A stretch of polar, largely charged protein surface is an awkward thing to bind. Water already serves its side chains well, so a binder has to replace that water with well-placed hydrogen bonds and salt bridges while finding what nonpolar contact it can. The site here, on the bacterial small heat shock protein Hsp20, mixes acidic and basic residues along a strand, a loop and a nearby helix.

The target sequence is: MKNDSFDNDNIDSFIDDFIGFSKVLSFRRTHLIPPADIYEVKERFIIVVEIPGMEKKDISLTVSDDILILKGEKKRKTFLENDICYYHMEIEYGPFERRFKIPSNSDIDNMEVEYKNGFLRIELPLVYKKIKKIKIE

The starting binder, a nanobody, is: EVQLVESGGGLVQTGDSLRLSCAASGSSYIGLNMAWFRQAPGKQRELVARVTASGRLIYADFAKVRFTISRDTAKQTVYLQMSSLRPEDTAVYYCAVRLSGRDYWGQGTQVTVSS

Folding the sequences together gives this model.
């Protein structure tokens, strides 16, 4: 099976720059980079994002051209407690933005987005054109 | 599973306005494909307006001047603002959601427009 001529250098460079920059800042973080898997199965394009502890209302998804933009803010919930003594803090909170390139044949009108068990699943049906035979008389 | 609750129907006069609401609950989904349909006595159920998961708005020809669909994604609620109502708009209005190839329907809300 021959791979498509997708430009891996451009995508890897974009992802590496964004993720690398944010990872360097993660020791003094101001925003979050939720990890994601991207795959295609059974004529559907799927993005799975791991972002536990979100409420659905605080997750924003928009599509502009061939870019899917995921935004939100993961908020720490400590309002019921006073005088907290932290011994260790590794859970990441804050605003996040991820941008995903989606196939041009994506059926955006029938996109399905589910948030369950800390995973955001974005599913886009792919539309394949039928071959038309044109009769010339 | 999705549970749909419509509200806002009633008896009004020709030329009046009404706003219908449909709240979706029990769903783990964000940005549902939500639509309004209507069914007059003795007629088939017909699309009035739809908002897609991506936010695109679709109207039936009879609705596109007088009716406006909108959505509050935080509340998973869709609204149908109906203006300049006519007796021909008398029908049961149904909210619908399409998920994974299945259609979910509300119980319907009656709109009656008197002359």
């Amino acid at each position: 099976m021959k791979n498509d001529s997708f430009d891996n250098d451009n995508i890897d460079s974009f992802i590496d720059d964004f993720i690398g920059f944010s990872k360097v800042l993660s020791f003094r973080r101001t925003h979050l980079i939720p990890p994601a898997d991207i795959y295609e199965v059974k004529e559907r394009f799927i993005i799975v994002v791991e972002i536990p502890g979100m409420e659905k209302k605080d997750i924003s998804l928009t599509v502009s051209d061939d870019i899917l933009i995921l935004k939100g803010e993961k908020k720490r919930k400590t309002f019921l407690e006073n005088d907290i003594c932290y011994y260790h803090m590794e859970i990441e909170y804050g605003p996040f933005e991820r941008r995903f390139k989606i196939p041009s044949n994506s059926d955006i009108d029938n996109m399905e987005v589910e948030y369950k068990n800390g995973f955001l699943r974005i599913e886009l049906p792919l539309v394949y054109k039928k071959i038309k035979k044109i009769k010339i008389e | 599973e999705v549970q749909l609750v419509e509200s806002g129907g009633g008896l009004v006069q020709t030329g009046d306005s009404l706003r219908l609401s449909c709240a979706a609950s029990g769903s783990s989904y964000i940005g549902l494909n939500m639509a309004w349909f209507r069914q007059a006595p003795g007629k088939q159920r017909e699309l009035v307006a739809r908002v897609t998961a991506s936010g695109r708005l679709i109207y039936a020809d009879f609705a596109k001047v007088r009716f406006t669909i909108s959505r509050d994604t935080a509340k998973q609620t869709v609204y149908l603002q109906m203006s300049s109502l006519r007796p021909e708009d008398t029908a049961v209005y149904y909210c619908a959601v399409r998920l994974s190839g299945r259609d979910y329907w509300g119980q319907g809300t009656q709109v009656t427009v008197s002359s």

Numbering runs sequentially along each chain and follows no antibody scheme. Every structure and every change in binding described here comes from computation, with nothing measured at the bench. Each design is compared with the parent sequence, meaning the best one so far.

The first design changes the binder's Y to N at position 29 and S to D at position 54. Y29, in CDR1, lies against the target's E112, V113 and E114, while S54, in CDR2, grazes I108 and M111. The modelled interaction gets much weaker, with no reliable placement of the nanobody. Losing the ring's broad surface could be responsible, as could adding an acid near the target's D109.

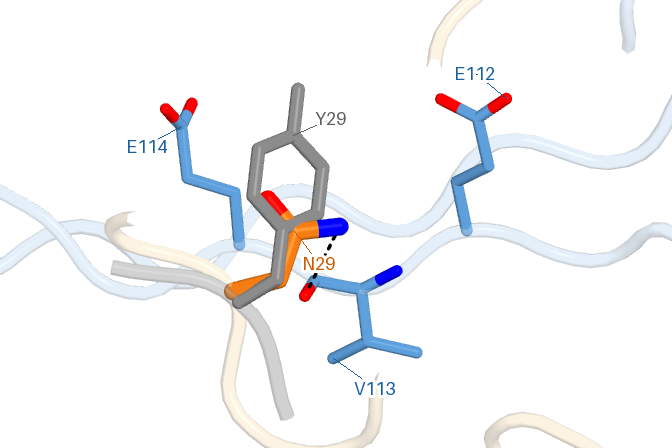
Y to N at position 29 beside target E112, V113 and E114, with the old side chain gray, the new one orange and target residues blue. Throughout, dashed lines are the polar contacts of just the one model drawn; the discussion ignores those that don't recur across predictions.

Next come N to H at position 33 and R to Y at position 56. N33 lightly touches the target's D109, N110 and M111, and R56 forms a salt bridge with D109. The modelled interaction stays about the same, so the parent sequence is kept. H33 hydrogen bonds to N110 and the backbone of D109, while Y56 only brushes V63. The binder's R50 takes over the salt bridge, and gains like these may offset the contacts that Y29 and S100 lose.

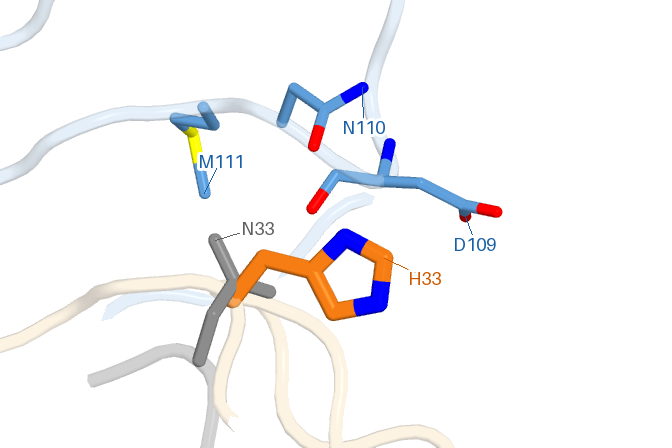
N to H at position 33, with target D109, N110 and M111.

In CDR1, S28 hydrogen bonds to the target's E114 and pairs backbone to backbone with Y115. Changing S to Q at position 28 makes the modelled interaction far weaker and leaves the binding mode uncertain. Glutamine can also hydrogen bond, but it may be too long where the backbones run so close.

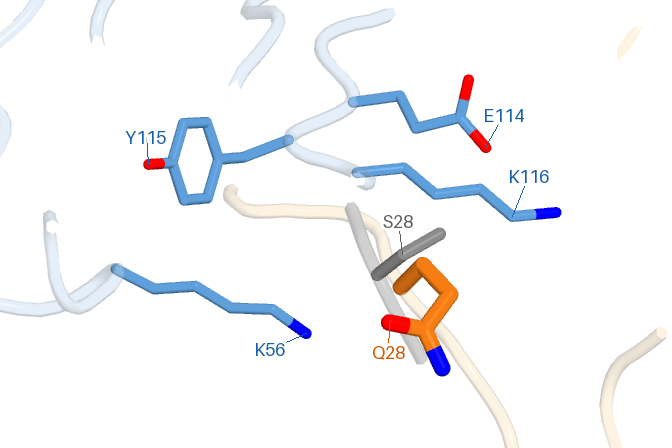
S to Q at position 28, with target K56, E114, Y115 and K116.

N to L at position 33 replaces the amide that skims target residues 109 to 111. The result is a much weaker modelled interaction, without a dependable complex. Leucine cannot hydrogen bond through its side chain, as asparagine and histidine can, which may matter beside this polar loop.

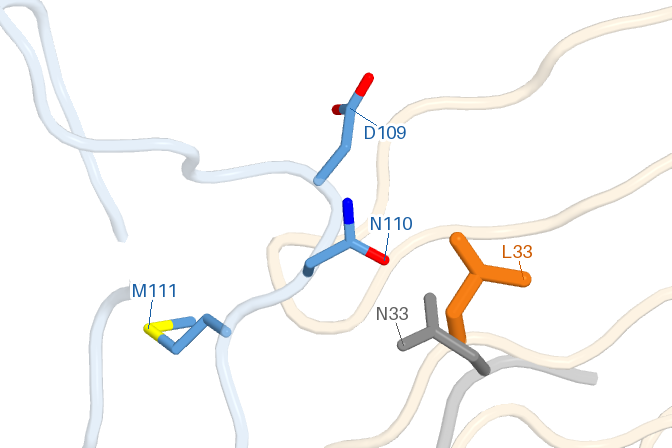
N to L at position 33, with target D109, N110 and M111.

In CDR3, S100 hydrogen bonds to the target's E112 through both backbone and side chain. With S to L at position 100, the modelled interaction weakens sharply and no clear arrangement emerges. A purely nonpolar group probably suits these charged surroundings poorly.

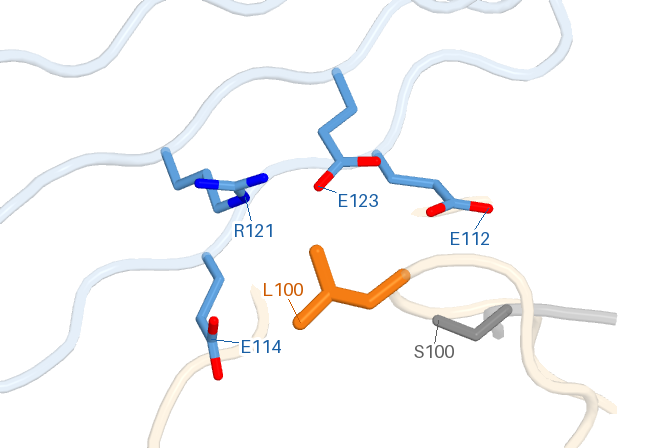
S to L at position 100, with target E112, E114, R121 and E123.

Two CDR2 substitutions follow, R to K at position 50 and T to D at position 52. R50 has slight contact with the target's D109 and N110, and T52 rests against D109. The modelled interaction is much weaker, and the nanobody's position is unresolved. Repulsion between D52 and D109 is plausible, though the lysine's part cannot be separated out.

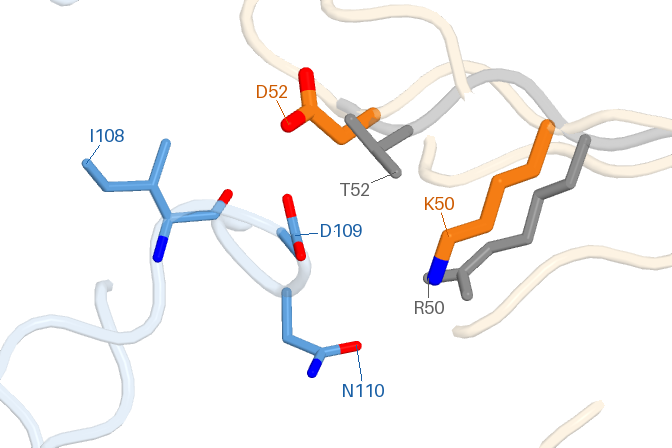
T to D at position 52 and R to K at position 50, with target I108, D109 and N110.

Y to R at position 29 removes the ring lying along target residues 112 to 114. The modelled interaction falls off steeply, leaving no trustworthy structure. Arginine might seem a natural partner for the two glutamates, but tyrosine's shape appears to matter more than opposite charge.

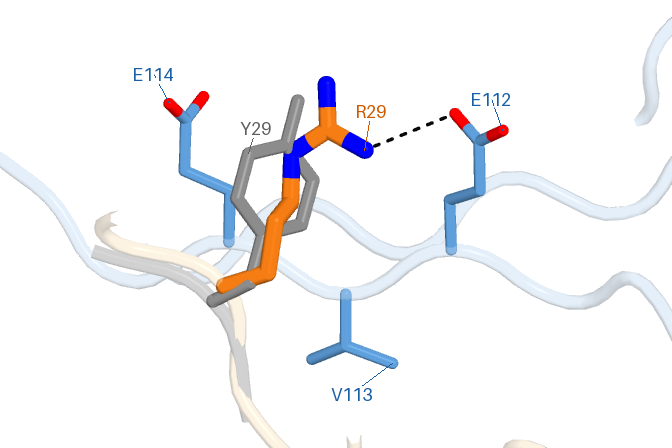
Y to R at position 29, with target E112, V113 and E114.

The binder's S27 hydrogen bonds through its backbone to the target's K56. After S to Y at position 27, the modelled interaction is far weaker and the docking is ambiguous. Tyrosine has the same backbone atoms, so its bulk may crowd the site or reshape CDR1.

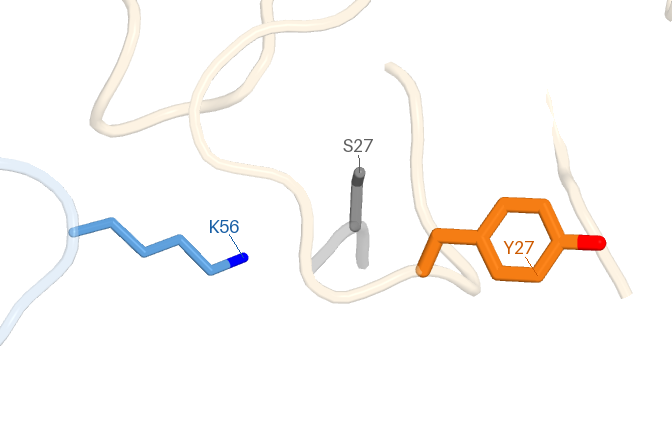
S to Y at position 27, with target K56.

Another design makes S to K at position 28, where serine bonds to the target's E114 and Y115. A large loss in the modelled interaction follows, with no settled fit. Lysine could in principle pair with E114, but like glutamine it is long, and it would also sit near the target's K116.

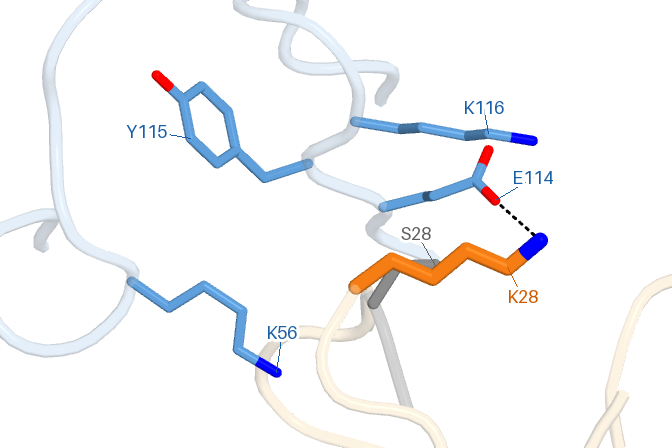
S to K at position 28, with target K56, E114, Y115 and K116.

S to A at position 28 and R to I at position 56 remove the hydroxyl that bonds to the target's E114 and the charge that pairs with D109. The modelled interaction becomes much weaker, and the complex is poorly defined. Alanine is small, so the hydroxyl itself may matter, although the lost salt bridge could also contribute.

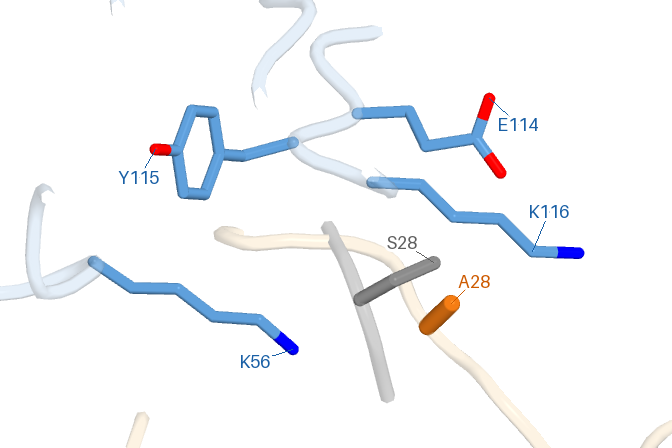
S to A at position 28, with target K56, E114, Y115 and K116.

The next design combines S to N at position 27 with S to K at position 28, altering the serines that bond to the target's K56, E114 and Y115. The modelled interaction again weakens greatly, with no credible placement. K28 does this on its own, so all we learn about N27 is that it does not compensate.

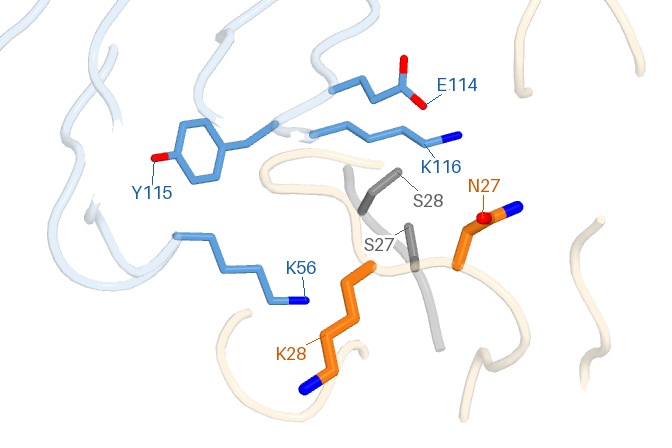
S to K at position 28 and S to N at position 27, with target K56, E114, Y115 and K116.

N to D at position 33 comes with S to Y at position 100. The old residues graze the target's D109 loop and hydrogen bond to E112, respectively. This gives a far weaker modelled interaction and no firm geometry. An acid near D109 and a rigid ring near E112 are both possible causes.

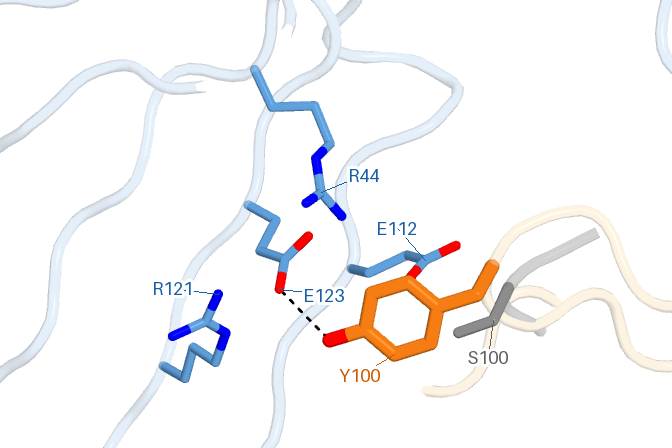
S to Y at position 100, with target R44, E112, R121 and E123.

Now S to G at position 54 is paired with S to R at position 100. S54 brushes the target's I108 and M111, and S100 bonds to E112. The modelled interaction gets stronger, and this becomes the parent sequence. R100 keeps the backbone bond to E112 and forms a salt bridge with E123, despite the like-charged R121 nearby. G54 retains its light contacts, while the binder's N33 gains a bond to the backbone of D109 and framework residue A74 meets K57. The salt bridge may help, as may glycine's flexibility, but neither substitution is tested alone.

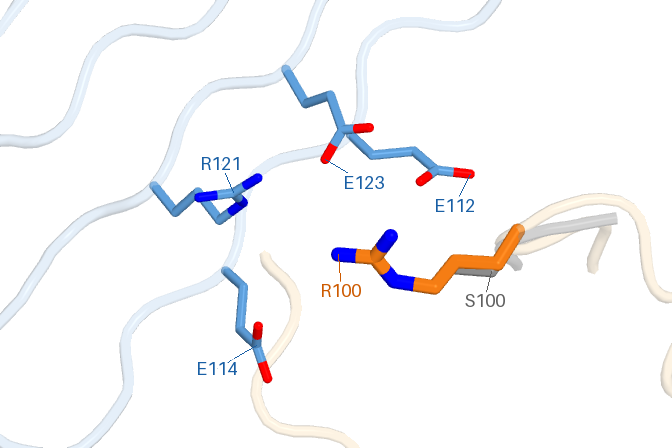
S to R at position 100, with target E112, E114, R121 and E123.

On this parent sequence, the substitutions are S to R at position 28 and N to L at position 33. S28 still bonds to the target's E114 and Y115, and N33 now bonds to N110 and the backbone of D109. The modelled interaction drops a long way, and the orientation is unclear. That agrees with the earlier results for long side chains at 28 and leucine at 33.

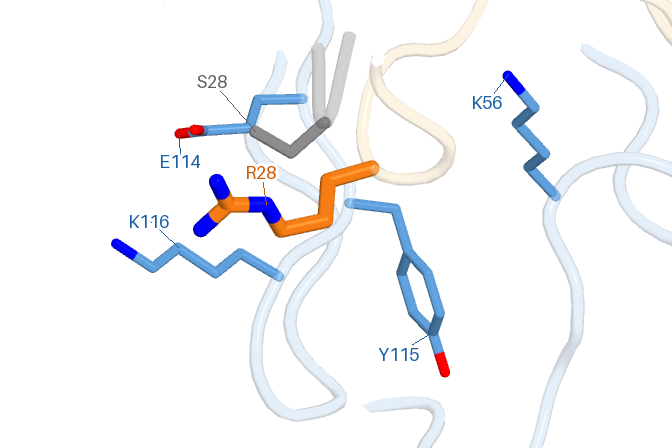
S to R at position 28, with target K56, E114, Y115 and K116.

G to D at position 55 changes a CDR2 residue that has no lasting contact with the target. The modelled interaction strengthens, and D55 is carried forward. It makes no consistent contact either, so contacts do not explain the gain, though an effect on loop shape is possible.

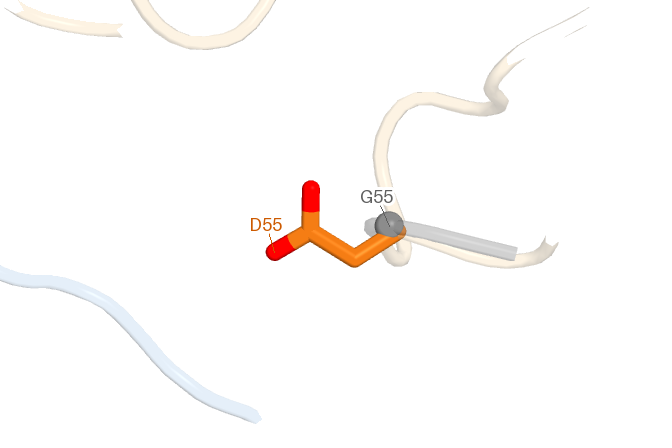
G to D at position 55, with no target residue close enough to draw.

In the current parent sequence, G54 makes a backbone-to-backbone hydrogen bond with the target's I108. G to K at position 54 leaves the modelled interaction much weaker, with no convincing complex. Such a close approach may leave little room for a side chain, which would also fit the earlier result with aspartate.

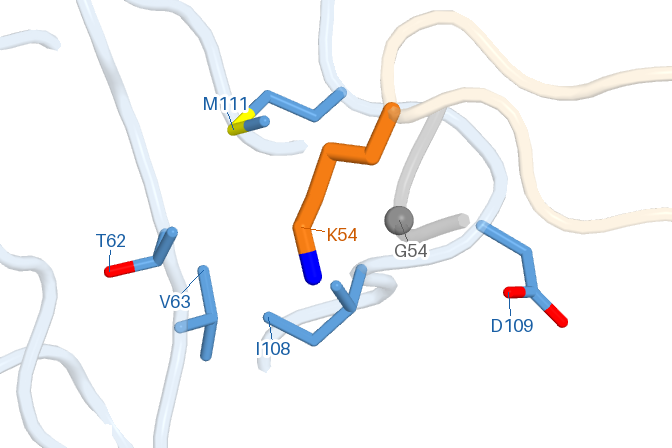
G to K at position 54, with target T62, V63, I108, D109 and M111.

The next pair is G to I at position 31, in CDR1, and R to N at position 50. Neither old residue touches the target consistently in this parent sequence. The modelled interaction gets much stronger, and both substitutions are kept. The new residues also lack regular contacts, but the binder's S28 now meets K116 and the backbone of Y29 bonds to K56, while N33 loses its bond to D109. The effect seems indirect, perhaps through the seating of CDR1, and cannot be assigned to either substitution.

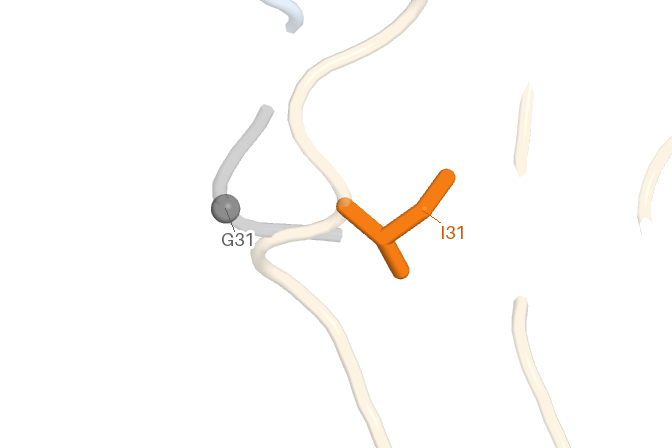
G to I at position 31, with no target residue near enough to show.

S to A at position 27 is tried with Y to W at position 29. Both old residues bond through their backbones to the target's K56, and Y29 also lies against V113 and E114. The modelled interaction is far weaker. A27 keeps its bond, whereas W29 loses its own and spreads across E112, V113 and E114. The binder's I31 also pairs with V113, and L32 reaches E112. The larger ring or the missing serine hydroxyl may shift the loop, and the added contacts do not make up for whatever is lost.

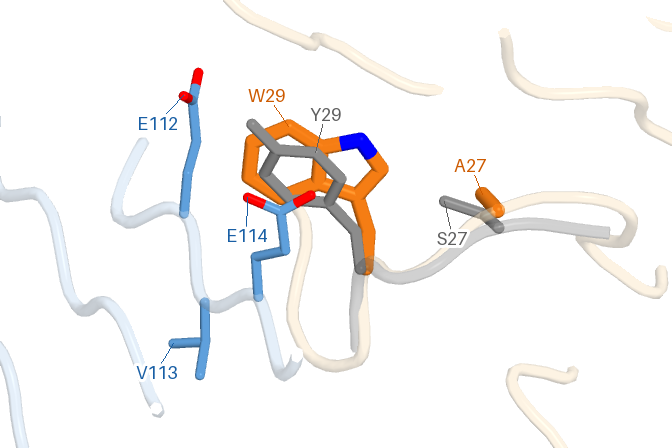
Y to W at position 29 and S to A at position 27, with target E112, V113 and E114.

The best design overall carries I31, N50, G54, D55 and R100. Its modelled interaction is much stronger than that of the starting nanobody, and its interface is predicted with confidence.

Its sequence is: EVQLVESGGGLVQTGDSLRLSCAASGSSYIILNMAWFRQAPGKQRELVANVTAGDRLIYADFAKVRFTISRDTAKQTVYLQMSSLRPEDTAVYYCAVRLRGRDYWGQGTQVTVSS

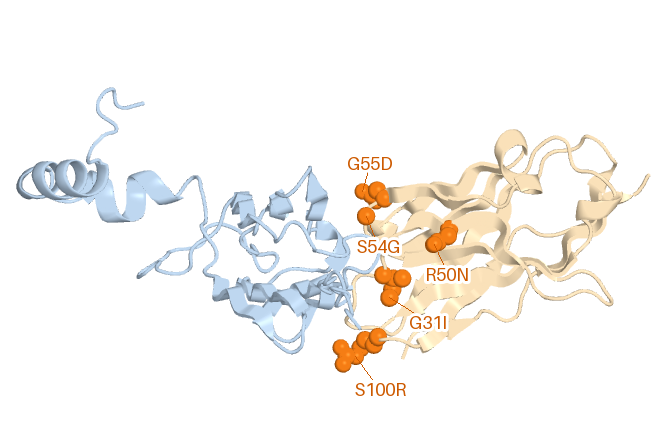
The final complex, with the target pale blue, the binder pale orange and side chains that differ from the start shown as orange spheres.

For this target, the predictions favor a binder that pairs backbone with backbone and fits its side chains closely around those bonds. In CDR1, S28 and I30 pair with the target's Y115 and V113, while S27 and Y29 bond to K56. That stretch does best with a small residue at 27, serine's short hydroxyl at 28 and tyrosine at 29. The nonpolar I30, never varied, rests against K56 and V113.

In CDR2, A53 and G54 pair with the backbones of the target's D109 and I108, and T52 and R56 engage D109 with a hydroxyl and a positive charge. In CDR3, L99 and R100 meet E112, although the arginine's salt bridge with E123 does not persist in the final model. A neutral polar residue appears to suit position 33, and the gains with D55 and the I31 and N50 pair suggest that positions without direct contact deserve attention too.

The predictions disfavor long side chains at 28, tyrosine at 27, arginine at 29, lysine at 54 and leucine at 33 or 100. With less certainty, because they appear only in pairs, they also argue against acids at 33, 52 and 54, close to the target's D109.